# Shaping a nanobody to the surface of holo-[acyl-carrier-protein] synthase

The surface that this nanobody covers is built mainly from helices, which carry a mixture of hydrophobic and polar side chains, and from a glycine-rich loop beside them. It belongs to holo-[acyl-carrier-protein] synthase from Myxococcia.

Target sequence: MRGIGTDIVDVRRLSRSMRRQASFVEMVFSENERRFCDAQPRPDRHYAARFAAKEAFLKALGMGVFGGVALREIEVVREPGGASLLRLGPTAAAALRQAGGDHPLLSLSHQREMALAFVVVP

Starting nanobody: QVQLQESGGGLVQPGGSLRLSCAASGSISSYSQVGWYRQAPGKQREPVAISYFPSRPGYAEPVKGRFTISRDNAQNKVYLQMNSLKPEDTAVYYCWLLNLADFSLSWGQGTQVTVSS

Predicted complex (target, then binder):
Amino acid sequence: MRGIGTDIVDVRRLSRSMRRQASFVEMVFSENERRFCDAQPRPDRHYAARFAAKEAFLKALGMGVFGGVALREIEVVREPGGASLLRLGPTAAAALRQAGGDHPLLSLSHQREMALAFVVVP
Amino acid sequence: QVQLQESGGGLVQPGGSLRLSCAASGSISSYSQVGWYRQAPGKQREPVAISYFPSRPGYAEPVKGRFTISRDNAQNKVYLQMNSLKPEDTAVYYCWLLNLADFSLSWGQGTQVTVSS
């Protein structure tokens, strides 16, 4: 096991920042993530969960093995069966390999106005 | 909201060097990611370098080994040292700061770098 990371995001604070700056959304979230989140009854909860997942992934790679990775490369994808997983762009995948890790595991949860993500890098 | 201003761009020959500077109007928090993006004519903005203390900096593959990001939190500045410049590095370079505690994002106005023989 190469690392573990968790993050909790305040949905309302994230939503406020997203409304203020369109560039924030484009910098942090992939087009696929934006399409998925915008299609949901409460888009902001899904955006917050994805932000938490990106932060949790970076934390799981640790402070000593952390490479510069654009947040939008750490993509949360919904499988047909409803599970969520991480899909990594080239820079994020290279950082994972340099850390000696393999396919990261993701778990998402939320309650009220808080979103939580938990990432394990085996 | 922190305001950012880049400087140090210009015209340089291939193989040359430039040092970009980014001055922040306020304190750079330990919860902040800072970095550089660039935008070449007709292309989308792309990442160049990112710093997130205390982690090692990250670099895009085309610039790895040639560019170095550094930060001086005491003076609220971020730097990008660019060596062995190529015509492909020609772009407007933008400094950015993302505060992960409050999700605020600031962009600089950009500085032009032109690499031409």
């Amino acid at each position: 096991m190469r690392g573990i990371g968790t993050d909790i995001v305040d949905v309302r604070r994230l939503s406020r920042s997203m409304r203020r700056q369109a560039s924030f959304v484009e910098m942090v979230f992939s087009e696929n993530e934006r399409r998925f989140c915008d299609a949901q009854p409460r888009p902001d909860r899904h955006y917050a969960a994805r932000f938490a997942a990106k932060e949790a992934f970076l934390k799981a790679l640790g402070m000593g093995v952390f490479g510069g990775v654009a947040l939008r490369e750490i993509e949360v994808v919904r499988e047909p069966g409803g599970a969520s997983l991480l899909r990594l762009g080239p820079t994020a995948a290279a950082a994972l390999r340099q850390a000696g890790g393999d396919h990261p595991l993701l778990s998402l949860s939320h309650q009220r106005e808080m979103a939580l993500a938990f990432v394990v890098v085996p | 909201q922190v305001q950012l201003q880049e400087s140090g761009g210009g015209l340089v020959q291939p193989g040359g060097s430039l040092r970009l500077s980014c001055a922040a109007s306020g304190s750079i928090s330990s919860y902040s990611q800072v970095g550089w993006y660039r935008q070449a004519p007709g292309k989308q903005r792309e990442p160049v370098a990112i710093s997130y203390f205390p982690s090692r900096p990250g670099y895009a593959e085309p610039v790895k080994g040639r560019f170095t990001i550094s930060r001086d939190n005491a003076q609220n500045k971020v730097y990008l040292q660019m060596n062995s410049l190529k015509p492909e590095d020609t772009a407007v370079y933008y400094c950015w700061l993302l505060n992960l505690a409050d999700f605020s994002l600031s962009w600089g106005q950009g500085t032009q770098v032109t690499v031409s023989s």

Residues are numbered sequentially along each chain, without an antibody numbering scheme. All structures, and every gain or loss in binding, are computed predictions that no measurement has confirmed.

In the starting model, the nanobody's CDR3 lies against the helices. Its F103 sits among target residues V9, R13, L14, F24 and F51, while binder residues Y37, W96, L105 and W107 gather around the target's M27. CDR2 meets the target loop at M63, F66 and G68. Each design is made from, and compared with, the best sequence so far, called the template.

## CDR2 and the glycine-rich loop

The first design combines P57S and G58L in CDR2, and it ranks worse than the starting nanobody. Both original residues only graze the target's G68, and the variant cannot be placed on the target with confidence. Proline restricts a backbone and glycine frees it, so the pair may matter more for loop shape than for contact.

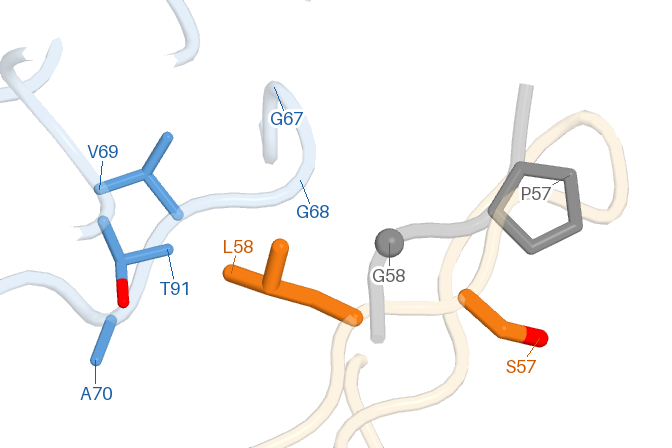
The replacements P57S and G58L are shown near target G67, G68, V69 and A70, with old side chains in gray, new ones in orange and target residues in blue. Only one of the repeated predictions is pictured each time, with dashes for its possible hydrogen bonds; only those that persist from model to model count as bonds in the text.

The single replacement S55G is predicted to diminish binding. In the template, S55 of CDR2 donates or accepts a hydrogen bond at the backbone of target M63 and rests against F66. No dependable structure emerges for the variant, but glycine has no hydroxyl to offer and may also loosen the loop.

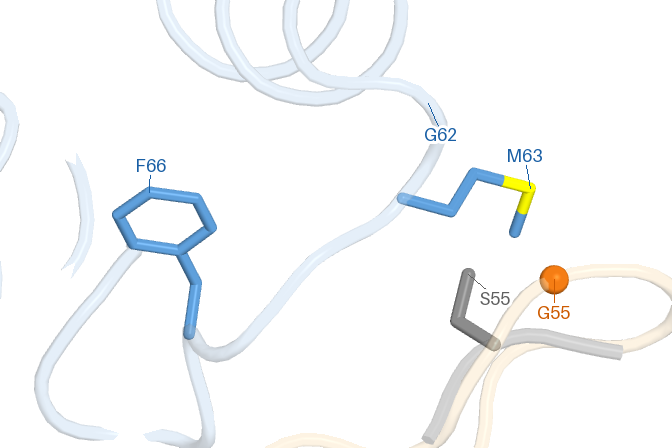
S55G is shown beside target G62, M63 and F66.

## The hydrophobic patch around target F51

Q33F in CDR1, made with L100W in CDR3, is disfavored by the calculation. Binder Q33 lies just within reach of target L58 and L71, and L100 makes only slight contact with target F51 and E55. Two large rings may be more than this space accepts, although the variant's placement is too uncertain to blame either one.

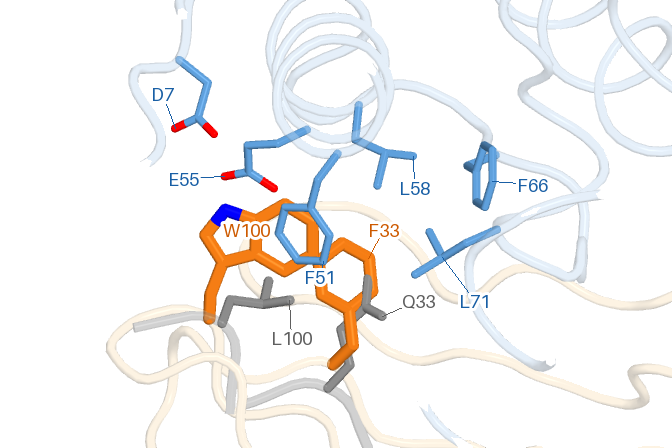
Q33F and L100W are shown among target F51, E55, L58, F66 and L71.

A design carrying P54L in CDR2 and L100V in CDR3 is less likely to bind, by the model. The original proline brushes target M63, as the leucine does F51 and E55, and the new contacts cannot be assigned. Valine plausibly shortens an already marginal reach, but the loss of proline could also contribute.

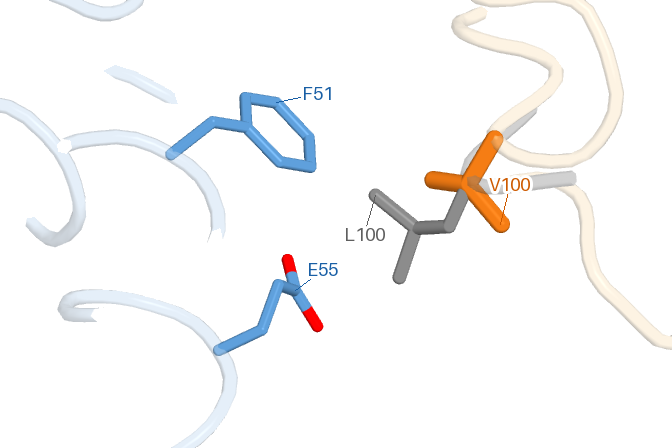
L100V is shown next to target F51 and E55.

Pairing Q33M in CDR1 with F103I in CDR3 is predicted to boost binding. Methionine settles against target L71, which glutamine scarcely reached, and a flexible nonpolar chain is a reasonable partner for leucine. Isoleucine gives up target V9 but keeps R13, L14, F24 and F51, along with the backbone hydrogen bond to S17. Elsewhere, binder S55 loses its contact with target F66. The gain belongs to the pair, since neither replacement is tested alone, and both enter the template.

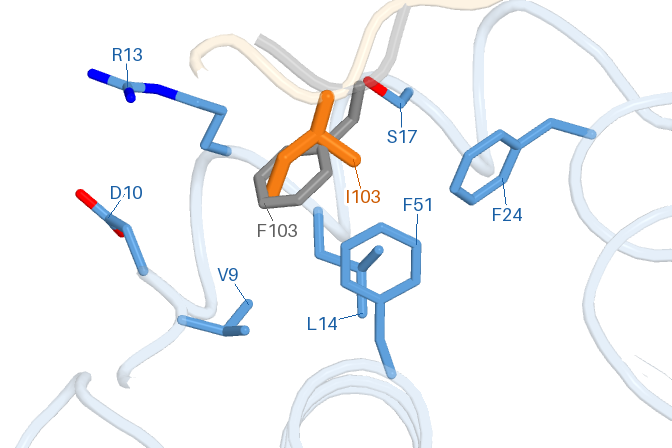
F103I is shown among target V9, R13, L14, S17, F24 and F51.

## Along CDR2 and CDR3

On the new template, P57Y with G58L ranks far worse. The original CDR2 residues skim target G67 and G68, and the calculation finds no reliable arrangement for the variant. As with P57S and G58L, a disturbed backbone is a possible cause, since there is little direct contact to lose.

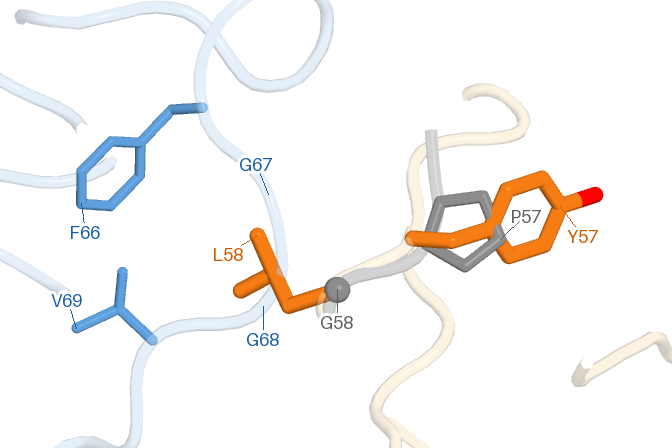
P57Y and G58L are laid onto the earlier design's pose, near target F66, G67, G68 and V69.

L98Y in CDR3 is predicted to be very harmful. The leucine lies against target F24, a good nonpolar match. Where tyrosine would sit is uncertain, but its rigid ring needs more room, and its hydroxyl may find no partner in these surroundings.

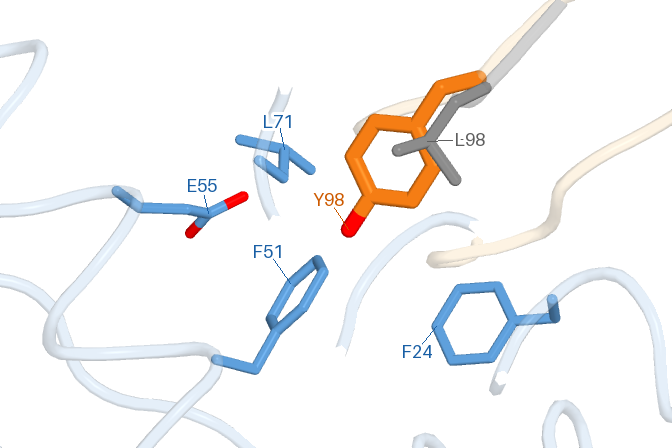
L98Y is laid onto the earlier design's pose, with target F24, F51, E55 and L71.

The neighboring CDR3 replacements I103V and S104L are strongly disfavored by the calculation. Binder I103 nestles among target R13, L14, F24 and F51, whereas S104 only grazes S17. Valine may underfill the site, or leucine may be poorly suited to a peripheral position. Without a trustworthy model of this complex, both explanations stay open.

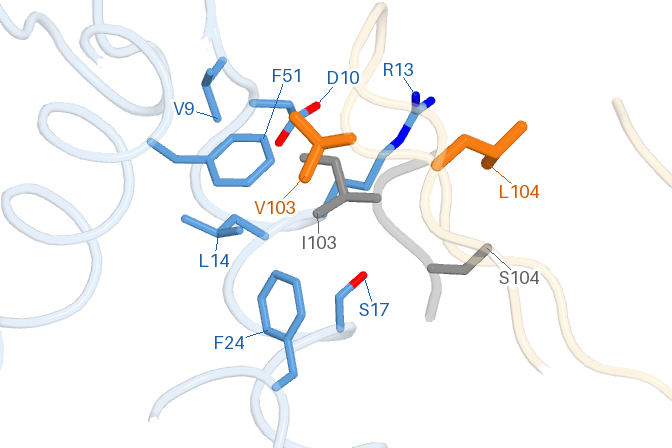
I103V and S104L are shown with target R13, L14, S17, F24 and F51.

G58Q alone makes the nanobody much less likely to bind, by the model. This CDR2 glycine has only a glancing contact with target G67 and G68, and the variant has no well-defined placement. The contacts do not explain so large a loss.

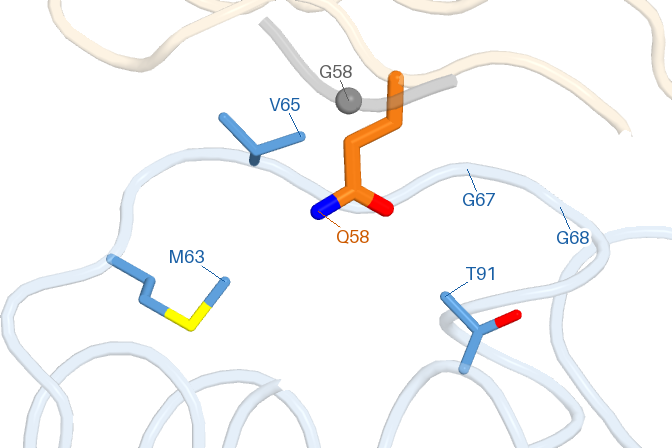
G58Q is shown near target M63, V65, G67 and G68.

Together, A101K and L105F in CDR3 are predicted to diminish binding sharply. In the template, the backbone of A101 hydrogen-bonds to target R13, while L105 makes a backbone hydrogen bond to target Q21 and leans on F24 and M27. The new contacts are unresolved. Lysine could be repelled by the arginine, and phenylalanine could crowd a site that fits leucine.

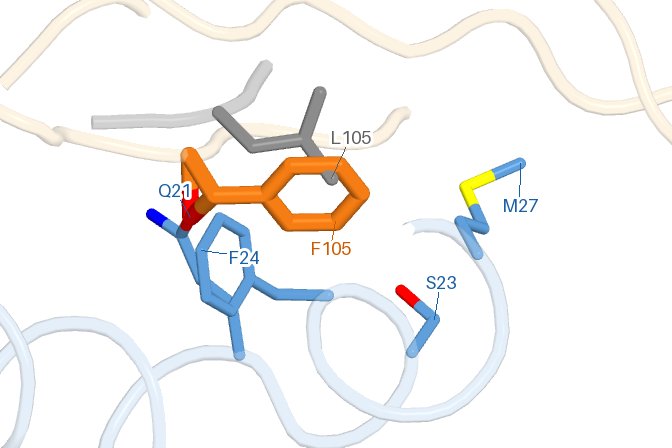
L105F is shown beside target Q21, S23, F24 and M27.

With Y52D in CDR2, the design ranks far worse. The template's tyrosine rests on target M63, and the variant cannot be positioned reliably. A short, charged aspartate is probably a poor substitute for a broad ring against methionine.

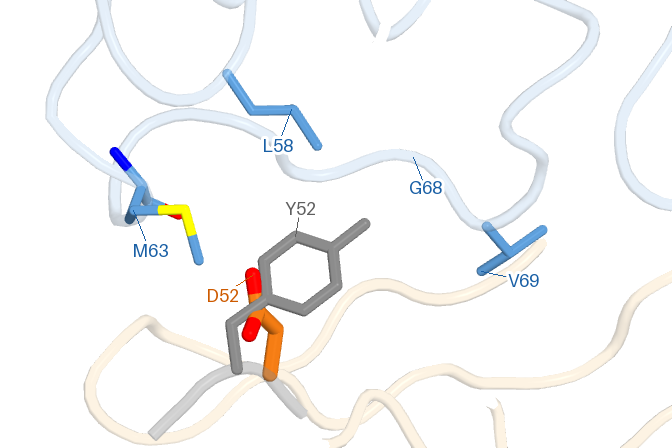
Y52D is shown with target L58, M63, G68 and V69.

The conservative CDR3 replacement L105M is predicted to be harmful. Leucine fits against target F24 and M27, but the model gives no firm picture of methionine there. Both are hydrophobic, so the result suggests that leucine's branched shape matters as well as its nonpolar character.

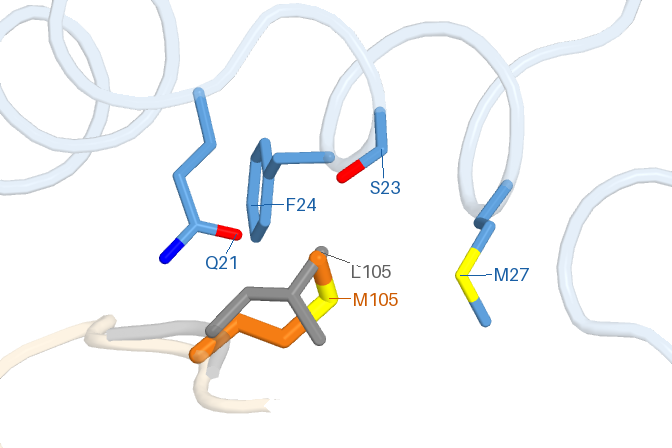
L105M is shown next to target Q21, S23, F24 and M27.

G58N in CDR2 is predicted to be harmless, ranking about level with the template. Asparagine makes fuller contact with target G68 than glycine does, and binder I50 gains a contact with target A70. These additions bring no clear advantage, so the replacement is not kept. It does show that glycine is not strictly required here, even though the slightly longer glutamine fares badly.

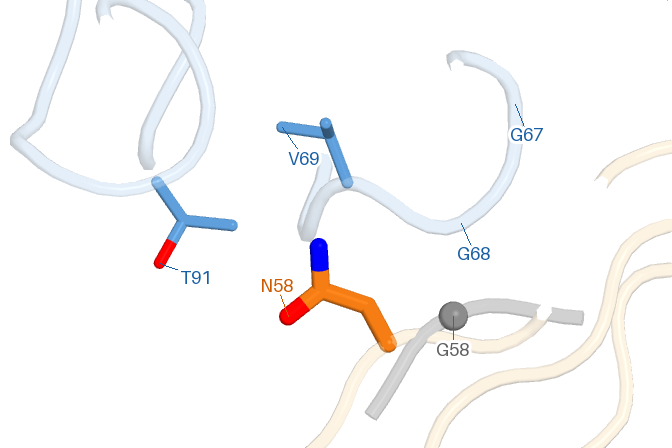
G58N is shown beside target G67, G68, V69 and T91.

The calculation disfavors the combination of Y52V in CDR2 and A101E in CDR3. The template uses these positions to contact target M63 and to hydrogen-bond through the backbone to R13, and the variant's contacts are uncertain. Glutamate might be expected to suit a nearby arginine, but any such benefit may be outweighed by losing the tyrosine ring.

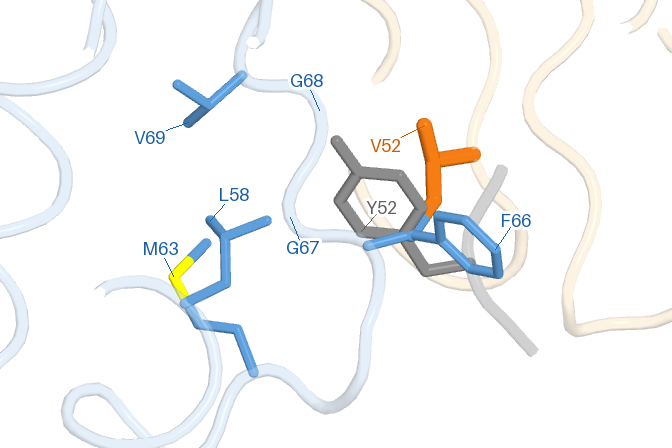
Y52V is shown among target L58, M63, F66 and V69.

When Y52D is joined by D102S in CDR3, the design is much less likely to bind, by the model. Binder D102 only brushes target R13 and S17, and no convincing complex is found for the variant. Y52D alone is already strongly disfavored, so removing the ring from target M63 could account for the result without any effect of the serine.

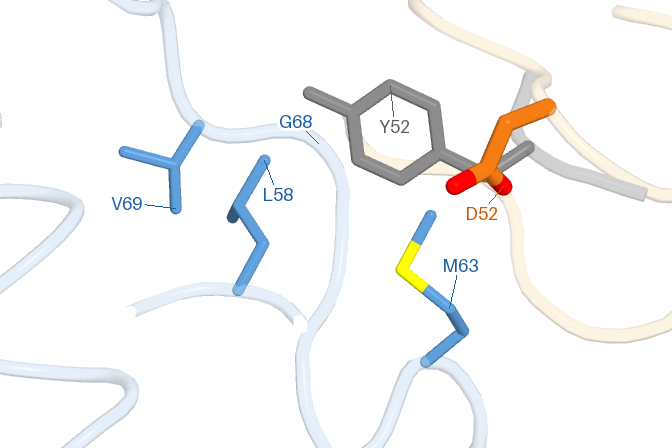
Y52D is laid onto the earlier design's pose, near target L58, M63, G68 and V69.

## The helix bearing target E55 and the adjoining loop

L100F in CDR3 ranks far better than the template. Where leucine lies against target E55 alone, phenylalanine also reaches F51 and L71. The ring appears to bridge hydrophobic side chains that leucine cannot span. CDR2 adjusts too: I50 meets target A70, R56 forms a backbone-to-backbone hydrogen bond with target G68, and S55 loses its bond to the backbone of target M63.

Because this replacement is made alone, the gain can be assigned to it, and it joins Q33M and F103I in the template. The earlier valine may have been too small and the tryptophan too large, though each came with another replacement and on a different template.

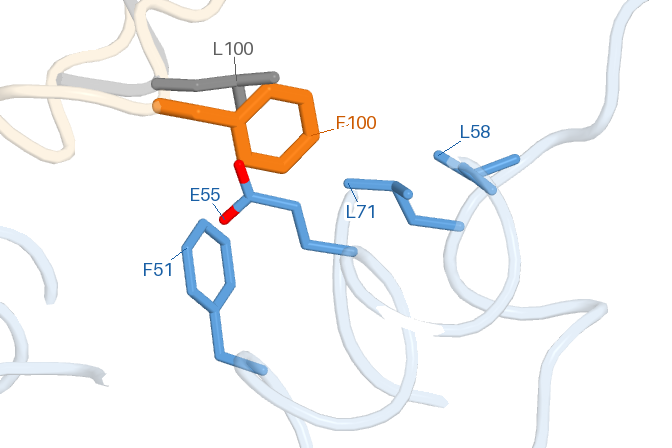
L100F is shown among target F51, E55, L58 and L71.

Made on the template containing F100, Y52D is predicted to diminish binding greatly. Here the binder's tyrosine lies against target L58, whereas aspartate contacts G64 instead. The contact of I50 with target A70 and the hydrogen bond from R56 to target G68 both disappear. This suggests that the ring supplies nonpolar surface and also helps hold CDR2 against the target loop.

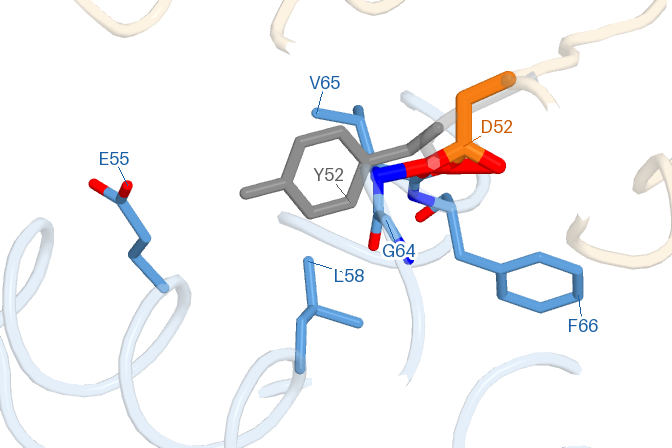
Y52D is shown with target E55, L58, G64, V65 and F66.

P54A in CDR2, together with N99D in CDR3, is favored by the calculation. Alanine keeps the contact that proline makes with target M63, and neither asparagine nor aspartate at position 99 touches the target consistently. The differences appear elsewhere: binder M33 gains target L58, framework P47 gains target V69, and I50 exchanges target A70 for F66. Binder R56 loses its backbone bond to target G68. A small reseating of the loops is a plausible explanation, but neither replacement can be credited separately. Both are carried forward.

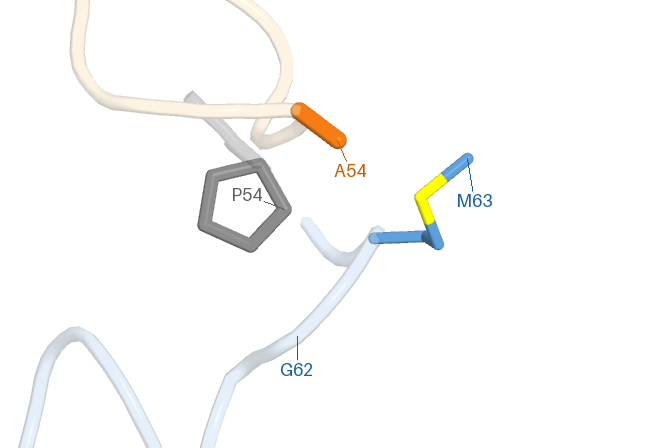
P54A is shown beside target G62 and M63.

## The interface as a whole

The best design carries Q33M, P54A, N99D, L100F and F103I. It ranks far better than the starting nanobody, and its interface is predicted with confidence.

Final nanobody: QVQLQESGGGLVQPGGSLRLSCAASGSISSYSMVGWYRQAPGKQREPVAISYFASRPGYAEPVKGRFTISRDNAQNKVYLQMNSLKPEDTAVYYCWLLDFADISLSWGQGTQVTVSS

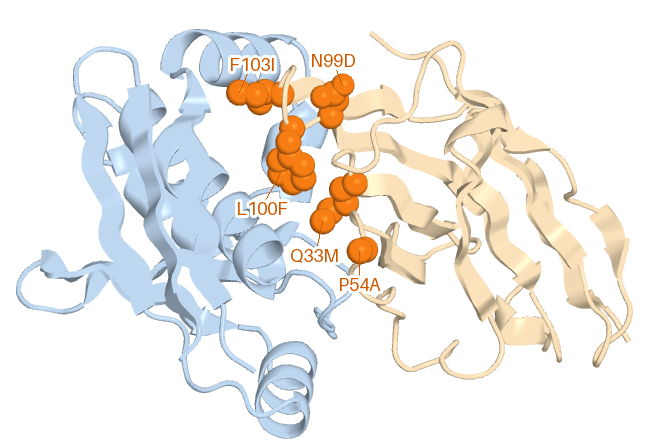
The whole final complex is shown with the target in pale blue, the binder in pale orange and the side chains that differ from the start as orange spheres.

The predictions favor a binder that covers this target's helices with closely fitted hydrophobic side chains. The clearest preference is for phenylalanine at binder position 100, which in the final model spans target F51, E55, L58 and L71, with the binder's M33 also meeting L58 and L71. Branched aliphatic residues suit binder positions 98, 103 and 105, around target F24, and the backbones of the latter two hydrogen-bond to target S17 and Q21, respectively. The binder's aromatic Y37, W96 and W107 surround target M27, although no replacement tests them.

In CDR2, the predictions favor keeping tyrosine at position 52, against target L58. Nonpolar I50 and A54 meet side chains of the target loop, while S55 and R56 hydrogen-bond to its backbone at G62 and G64.

The changes to avoid, by the model, are aspartate at binder position 52, glycine at 55, glutamine at 58, tyrosine at 98 and methionine at 105. Both attempts to replace P57 and G58 together are also disfavored. Added bulk or hydrophobicity is not enough in itself: the predictions favor a side chain whose size and shape match the nonpolar surface within its reach.